# Minibinder variants against SETD9

The target is human SET domain-containing protein 9 (SETD9).

Target sequence: MPGRLLRGLWQRWRRYKYRFVPWIALNLSHNPRTLRYVPEESKDKVISDEDVLGTLLKVFQALFLNDFNKQSEILSMLPESVKSKYQDLLAVEHQGVKLLENRHQQQSTFKPEEILYKTLGFSVAQATSSLISAGKGVFVTKGLVPKGAVVSMYPGTVYQKYEPIFFQSIGNPFIFRCLDGVLIDGNDKGISKVVYRSCNGRDRLGPLKMSDSTWLTSEIHNPLAVGQYVNNCSNDRAANVCYQEFDVPAVFPIELKQYLPNIAYSYDKQSPLRCVVLVALRDINQGEELFSNYYTIVS

Starting binder: KVRITIEGSGDDFKAMTKIRQIIDRAFQIAESLGGEQYIEVRQSGKTFTLKITVEGLSEEDAERFAEQIRKIAEQLGVKVEVTIE

Folding the sequences together gives this model.
């Protein structure tokens, strides 16, 4: 058993060395967060993939409808099967006189965090962490987060196993490693930012974006996309969220993909897009900071 | 449009660190000039090809940007190809 395990680890290292050598050499001395890995027995999910999908669709649909006047150009380019979902709203917009008389509360001026609150009963935002020297953290700003709720998403460019992540890996504390070796680069600065934008521009279909790039900016359209700033738990700060991996199903509505804060590095569509959500391990009160149970490292 | 092409080897650790400095400086300068930035990295075995594209610069700014990048690369001892289209 020990010889077989050591041989397996050696073979994995040989496959990864040109992917990880500069990352490991540069990061090990400066950022212990990059040494995380998960025991195989901890891969059970807290909530079902269907529950994750249902929550994301509910939030993304509410964000889409909040800005519906700007979405009509996008809908005009899509198949009739997609447009038929919005026929009543398109008909009301066509009748502008009725809209002005009966729809003054339909003025879509709500901010994304208000839509999140109206949809899920809570809102989150980044702010200065309560931990000394941790920089930013993520807080529940309004409402109560129930146990098992999807609270946030880990944004970034998604790299399949053995895809190159040379320069993006140097000095980068925002690399999330999935159980199967998929990486998500959640860094919103430098080369990581430009890589994400390049992939977003590559996949864009006219005015329709296939991912959300606003998590890279000061005006975030998907208020869940702050997960890269959730700090690790410690002896003094117990975890109140965990990470959960989620593959976006092929049936995901094309008009809502603009709110996914993840994009595949390669154009190869052999694998579904990986996302990572943060799920509440207990009820979380207004004003509390989120602390993740990173897949705990046993060194 | 300005294109910067850099080739190298992933096992040359000091060269990779210097190339990263060029990338960071190029993005800082392009952002200050209002240029749109794109990047692609292709890998074959130990070697890679890095392409940076900056769009939306005036002809004058593009020439200044290109010269600044060539100077930085020369100071770091890194070979770069910079073209203006």
């Amino acid at each position: 058993m020990p010889g077989r395990l050591l041989r397996g680890l050696w073979q994995r290292w040989r496959r990864y060395k040109y992917r990880f050598v500069p990352w490991i050499a540069l990061n090990l001395s400066h950022n212990p967060r990059t040494l995380r890995y998960v025991p195989e027995e901890s891969k059970d999910k807290v909530i079902s993939d269907e529950d994750v999908l249902g929550t994301l669709l509910k939030v993304f649909q509410a964000l889409f409808l909040n800005d519906f006047n700007k979405q009509s150009e996008i809908l005009s380019m899509l198949p009739e099967s997609v447009k038929s979902k919005y026929q009543d709203l398109l008909a009301v917009e066509h009748q502008g006189v009725k809209l002005l008389e009966n729809r003054h509360q339909q003025q879509s001026t709500f901010k994304p965090e208000e839509i999140l609150y109206k949809t899920l009963g809570f809102s989150v935002a980044q702010a200065t962490s309560s931990l000394i020297s941790a920089g930013k953290g993520v807080f529940v700003t309004k409402g109560l987060v129930p146990k098992g709720a999807v609270v946030s998403m880990y944004p970034g460019t998604v790299y399949q196993k053995y895809e190159p992540i040379f320069f993006q890996s140097i000095g980068n504390p925002f690399i999330f490693r999935c159980l199967d070796g998929v990486l998500i680069d959640g860094n919103d600065k430098g080369i990581s930012k430009v890589v994400y934008r390049s992939c977003n521009g590559r996949d864009r279909l006219g005015p329709l974006k296939m991912s959300d790039s606003t998590w890279l900016t000061s005006e975030i359209h998907n208020p869940l996309a702050v997960g890269q700033y959730v700090n690790n738990c410690s002896n003094d700060r117990a975890a109140n969220v965990c990470y959960q991996e989620f593959d976006v199903p092929a049936v995901f509505p094309i008009e809502l993909k603009q709110y996914l804060p993840n994009i595949a590095y390669s154009y190869d569509k052999q694998s579904p897009l990986r996302c990572v959500v943060l799920v509440a391990l207990r009820d979380i009160n207004q004003g509390e900071e989120l602390f993740s149970n990173y897949y705990t490292i046993v060194s | 449009k300005v294109r910067i092409t850099i080739e190298g080897s992933g096992d040359d650790f000091k060269a990779m660190t210097k190339i990263r400095q060029i990338i960071d400086r190029a993005f800082q300068i392009a952002e200050s000039l209002g240029g749109e930035q794109y990047i692609e990295v292709r890998q074959s075995g130990k070697t890679f090809t890095l392409k940076i594209t900056v769009e939306g610069l005036s002809e004058e700014d593009a020439e200044r940007f290109a010269e600044q990048i060539r100077k930085i690369a020369e100071q770091l001892g890194v070979k770069v190809e910079v073209t203006i289209e």

All structures and outcomes described here are computed predictions, and none has been measured in an experiment.

## I19->T

The swap I19->T, in the binder's first helix, is predicted to be harmless but brings no gain. Threonine touches target F167 just as isoleucine does, which suggests that a smaller, more polar side chain can supply this contact. A salt bridge also appears between binder E36 and target R197. The starting binder remains the best design so far.

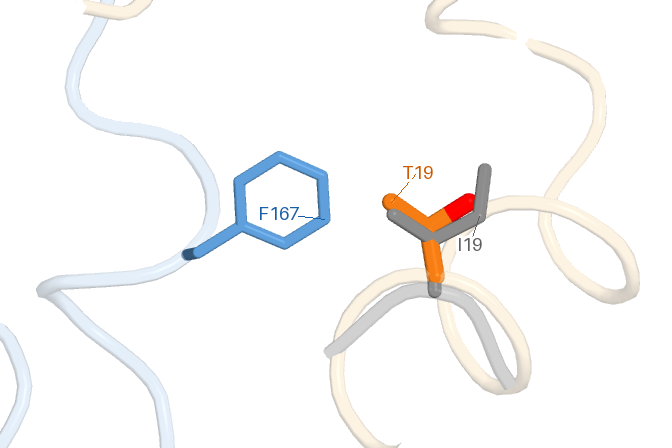
The swap I19->T beside target F167, with the old side chain in gray, the new one in orange and the target in blue. These views use one predicted model apiece and draw its polar contacts as dashes; the description keeps to bonds found in a majority of the models.

## T17->I

Predicted affinity is essentially unchanged by T17->I, in the same helix. Neither threonine nor isoleucine keeps a consistent hold on the target. The binder shifts, gaining a salt bridge from its D11 to target R15 and losing the backbone hydrogen bond from its V41 to target Y265. These changes may offset each other, and the swap is not kept.

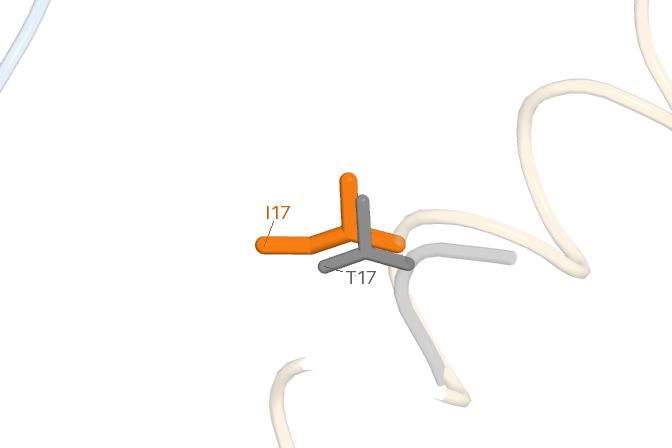
The swap T17->I, with no target residue near enough to be drawn.

## T17->F

At the same position, T17->F is predicted to improve binding. Like threonine, the phenylalanine makes no lasting contact with the target, and the only addition is between binder F13 and target V21. The contacts therefore offer little explanation for the gain. F17 is carried forward into the best design so far.

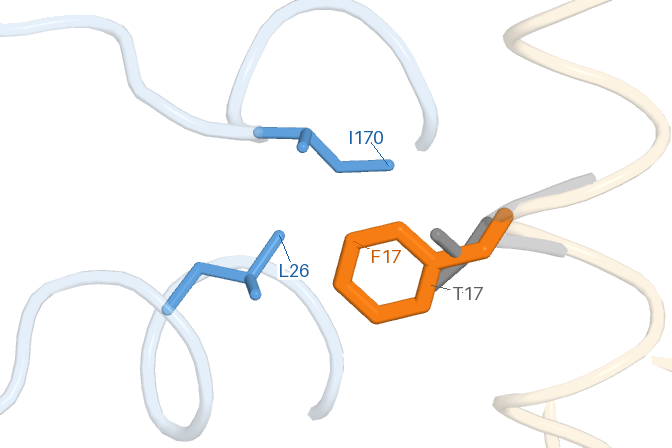
The swap T17->F, shown with target L26 and I170.

## F27->L/I39->M

The pair F27->L/I39->M, in the first helix and second strand respectively, is computed to be neutral. Leucine covers target I191 and V194 as phenylalanine does, so an aromatic ring seems unnecessary there. Binder I39 rests against I191, V194 and V195 on a target helix. Methionine reaches only I191 of these, although the backbone hydrogen bond to target S198 survives. Neither swap is adopted.

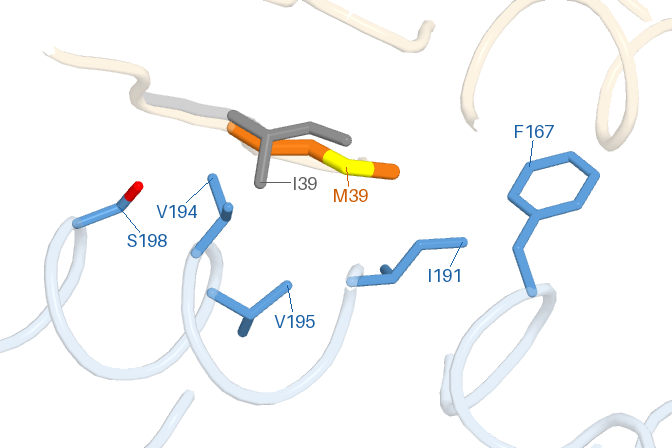
The swap I39->M among target F167, I191, V194, V195 and S198.

## I39->W/Q43->M

Combining I39->W/Q43->M on the second strand is predicted to impair binding severely. Tryptophan retains target I191 and V195 but trades V194 for F167, while methionine meets target P164 and F166 as glutamine does. Binder M16, R20 and Y38 lose their packing against target F166, I170 and S198, respectively. The bulky ring at 39 may unsettle the wider interface, but this round cannot separate the swaps. Both are dropped.

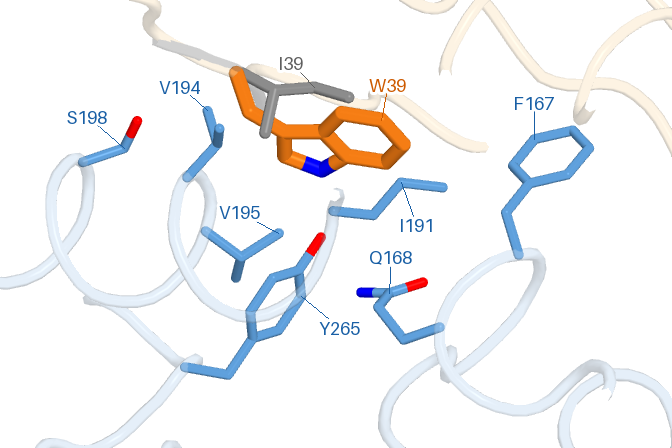
The swap I39->W, with target residues including F167, I191, V194 and V195.

## F27->I/I39->H

With F27->I/I39->H, predicted affinity is much lower. Isoleucine at 27 keeps target I191 and V194 and adds G190, and histidine retains all the partners of binder I39. Farther away, binder M16 and R20 again lose their packing against target F166 and I170. A plausible cost is placing a polar ring among hydrophobic side chains that cannot satisfy its hydrogen bonding, although histidine is not tested alone. The best design so far is unchanged.

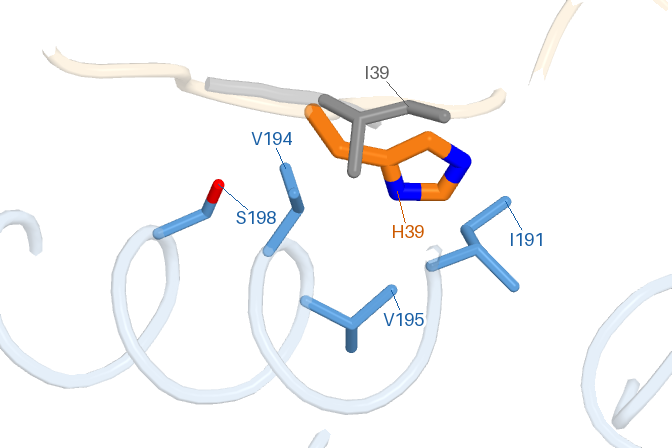
The swap I39->H next to target I191, V194, V195 and S198.

## F27->I/Q43->W

The combination F27->I/Q43->W is computed to be strongly favorable. Both positions keep their target partners: I191 and V194 for residue 27, and P164 and F166 for residue 43. Binder F17 now reaches target I170, and binder V41 reaches target F167.

Tryptophan offers a broad, flat face that may suit proline and phenylalanine better than a glutamine amide does, but the gain belongs to the pair. Because I27 also appears in the previous round, histidine becomes the likelier cause of that loss. I27 and W43 both join the best design so far.

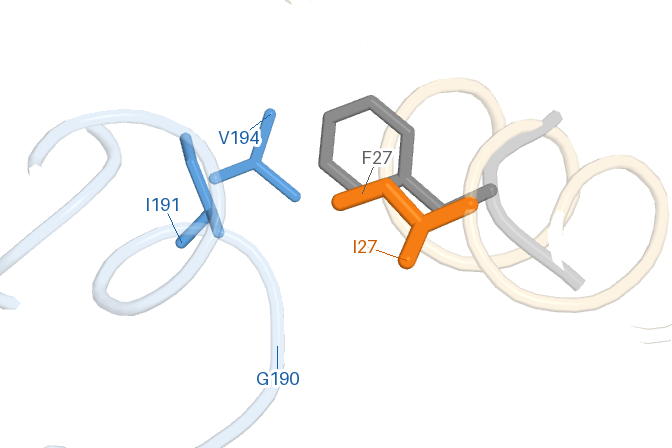
The swap F27->I alongside target G190, I191 and V194.

## Q37->E

On the second strand, Q37->E is predicted to be tolerated, without clear benefit. Glutamine lies against target V194 and hydrogen bonds to R197. Glutamate keeps V194 and forms both a salt bridge and a backbone hydrogen bond with R197. Charge pairs at a protein surface often yield little because both partners must give up water, which may be the case here. The swap is set aside.

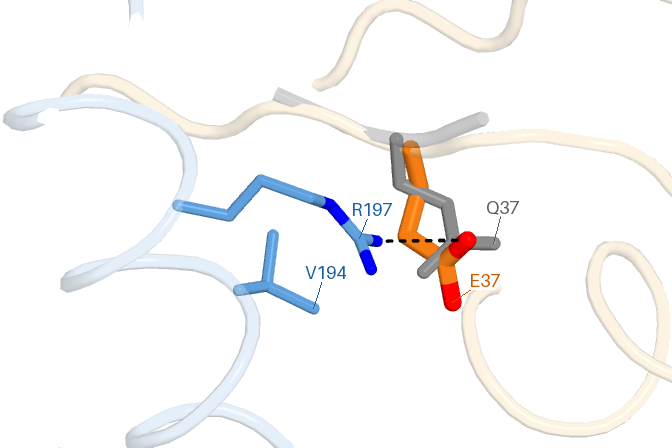
The swap Q37->E with target V194 and R197.

## V41->F/F48->W

Enlarging residues on the second and third strands with V41->F/F48->W is predicted to be very damaging. Both positions still touch target F167, and phenylalanine at 41 adds F166 while preserving the backbone bond to Y265. In the binder's helix, however, M16 loses target F166, and F17 and R20 no longer pack against target I170. The added bulk around F167 may displace that helix. Neither swap is retained.

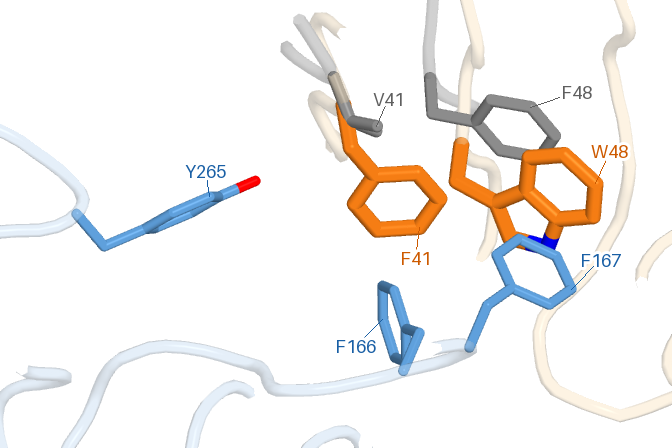
The swaps V41->F/F48->W near target F166, F167 and Y265.

## M16->L/R20->F

In the first helix, M16->L/R20->F is computed to be highly unfavorable. Methionine spans target F166 and F167, whereas the shorter, branched leucine reaches only F167. Arginine hydrogen bonds to the backbone of target F167 and I170; phenylalanine leans against those residues but cannot make the bonds. Binder F17 and V41 also lose target I170 and F167, respectively. Either swap could be responsible, and the best design so far keeps M16 and R20.

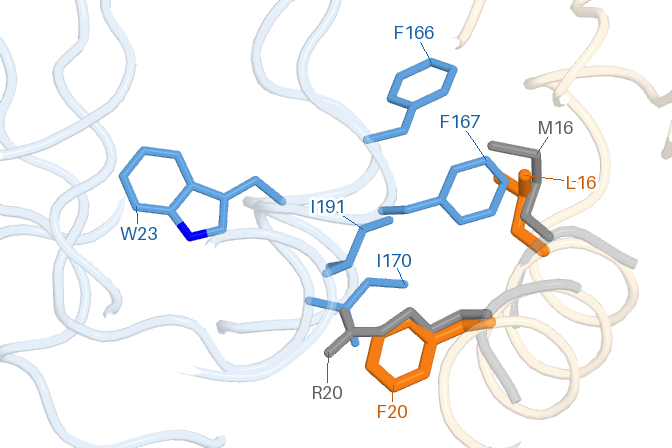
The swaps M16->L/R20->F with target W23, F166, F167, I170 and I191.

## Q37->I/V41->I

Predicted affinity is higher with Q37->I/V41->I, both on the second strand. Isoleucine at 37 stays against target V194, with a backbone hydrogen bond to R197 in place of glutamine's bond. Isoleucine at 41 preserves valine's contact with target F167 and its backbone bond to Y265. No new partners appear, and binder I39 loses target I191, so the benefit may come from a closer hydrophobic fit at existing contacts. The swaps are carried forward together.

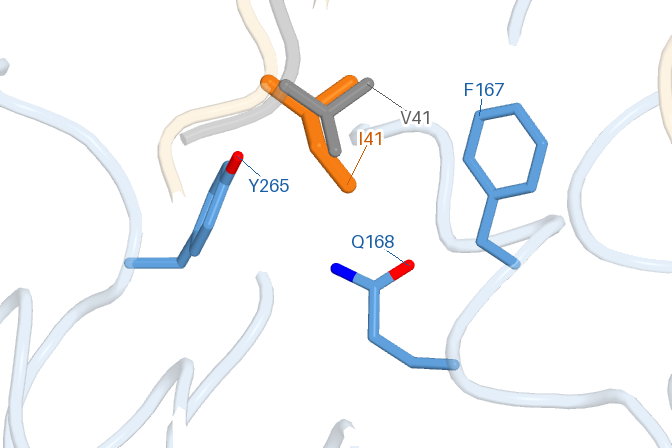
The swap V41->I beside target F167, Q168 and Y265.

## I37->Y/F48->V

The swaps I37->Y/F48->V are predicted to be very harmful. Beforehand, binder I37 engages target V194 and R197, and binder F48 touches target F167. The variant cannot be placed reliably on the target, so there are no new contacts to explain the loss or assign it to either swap. Both are discarded.

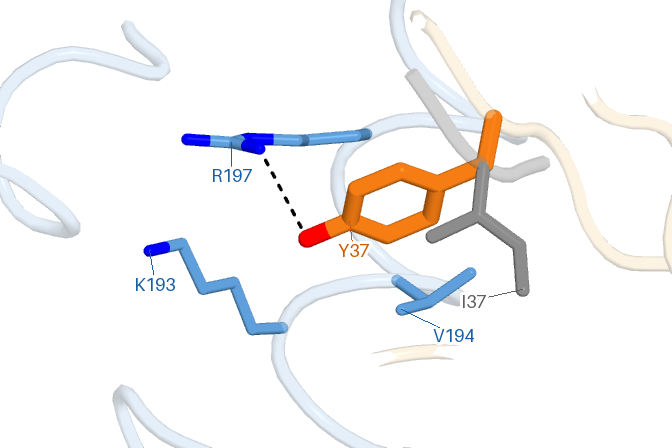
The swap I37->Y, drawn with target K193, V194 and R197.

## G10->M/R20->M

Together, G10->M/R20->M are predicted to impair binding. Binder G10, in a loop, only grazes target Y18, and methionine there finds no stable partner. Methionine at 20 contacts target F167, I170 and I191 but gives up arginine's hydrogen bonds. Binder F13 and M16 also lose target F166 and F167, respectively. Replacing a flexible loop glycine could disturb the adjoining helix, though the swap at 20 may contribute too. The pair is not kept.

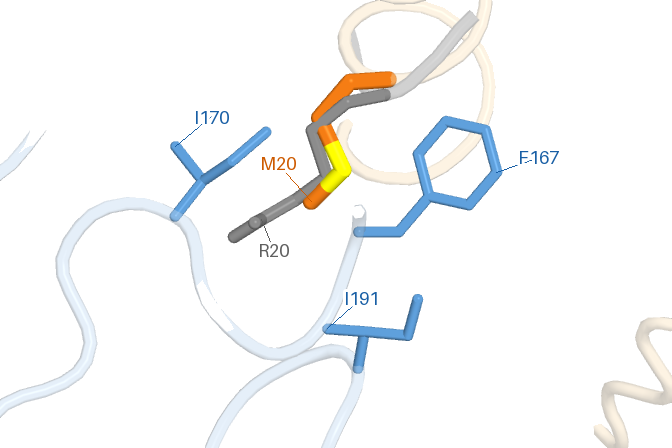
The swap R20->M among target F167, I170 and I191.

## R20->I

On its own, R20->I leaves predicted affinity about level. Isoleucine sits against target F166, F167 and I170, and this hydrophobic contact may compensate for the lost hydrogen bonds to the target backbone. Those bonds thus appear replaceable, suggesting that the earlier losses involving position 20 stem from the accompanying swaps or from the particular shapes of phenylalanine and methionine. R20 stays.

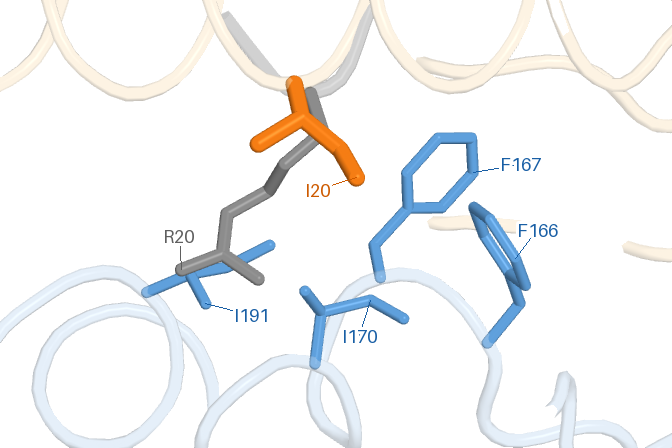
The swap R20->I with target F166, F167, I170 and I191.

## T17->F/F27->I/Q37->I/V41->I/Q43->W

The best design overall carries these five swaps, and its predicted affinity is much higher than that of the starting binder. Its interface is modelled with confidence.

Final binder: KVRITIEGSGDDFKAMFKIRQIIDRAIQIAESLGGEIYIEIRWSGKTFTLKITVEGLSEEDAERFAEQIRKIAEQLGVKVEVTIE

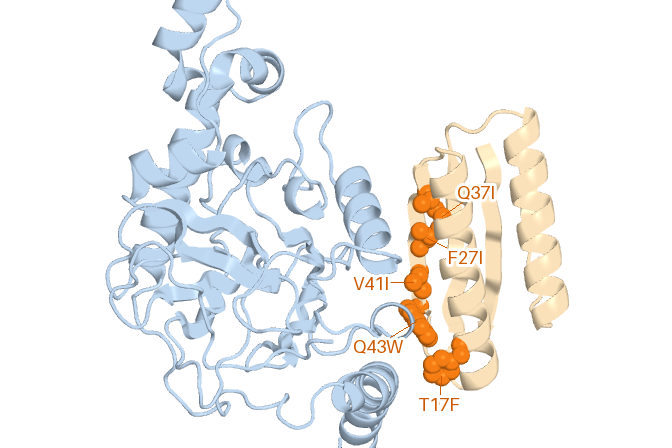
The whole final complex, with the target in pale blue, the binder in pale orange and side chains that differ from the start as orange spheres.

## What SETD9 wants from a binder

The predictions favor hydrophobic coverage of two target patches. Around target F166 and F167, binder F13, M16, F17, I19, I23, I41 and F48 supply aromatic and aliphatic surfaces, with W43 against nearby target P164. Position 17 does better with phenylalanine than with threonine or isoleucine, while 19 tolerates threonine. Position 20 accepts either hydrogen-bonding arginine or nonpolar isoleucine.

At target I191 and V194, the favored design uses medium-sized aliphatic residues, with isoleucine at binder 27, 37 and 39. Its second strand also makes backbone hydrogen bonds to target R197, S198 and Y265. Adding a salt bridge to R197 brings no predicted gain.

The predictions argue against bulky or polar rings at binder 39, enlarging 41 and 48 together, and the combinations M16->L/R20->F, I37->Y/F48->V and G10->M/R20->M. Each warning rests on paired swaps, so the cost of any single change remains uncertain.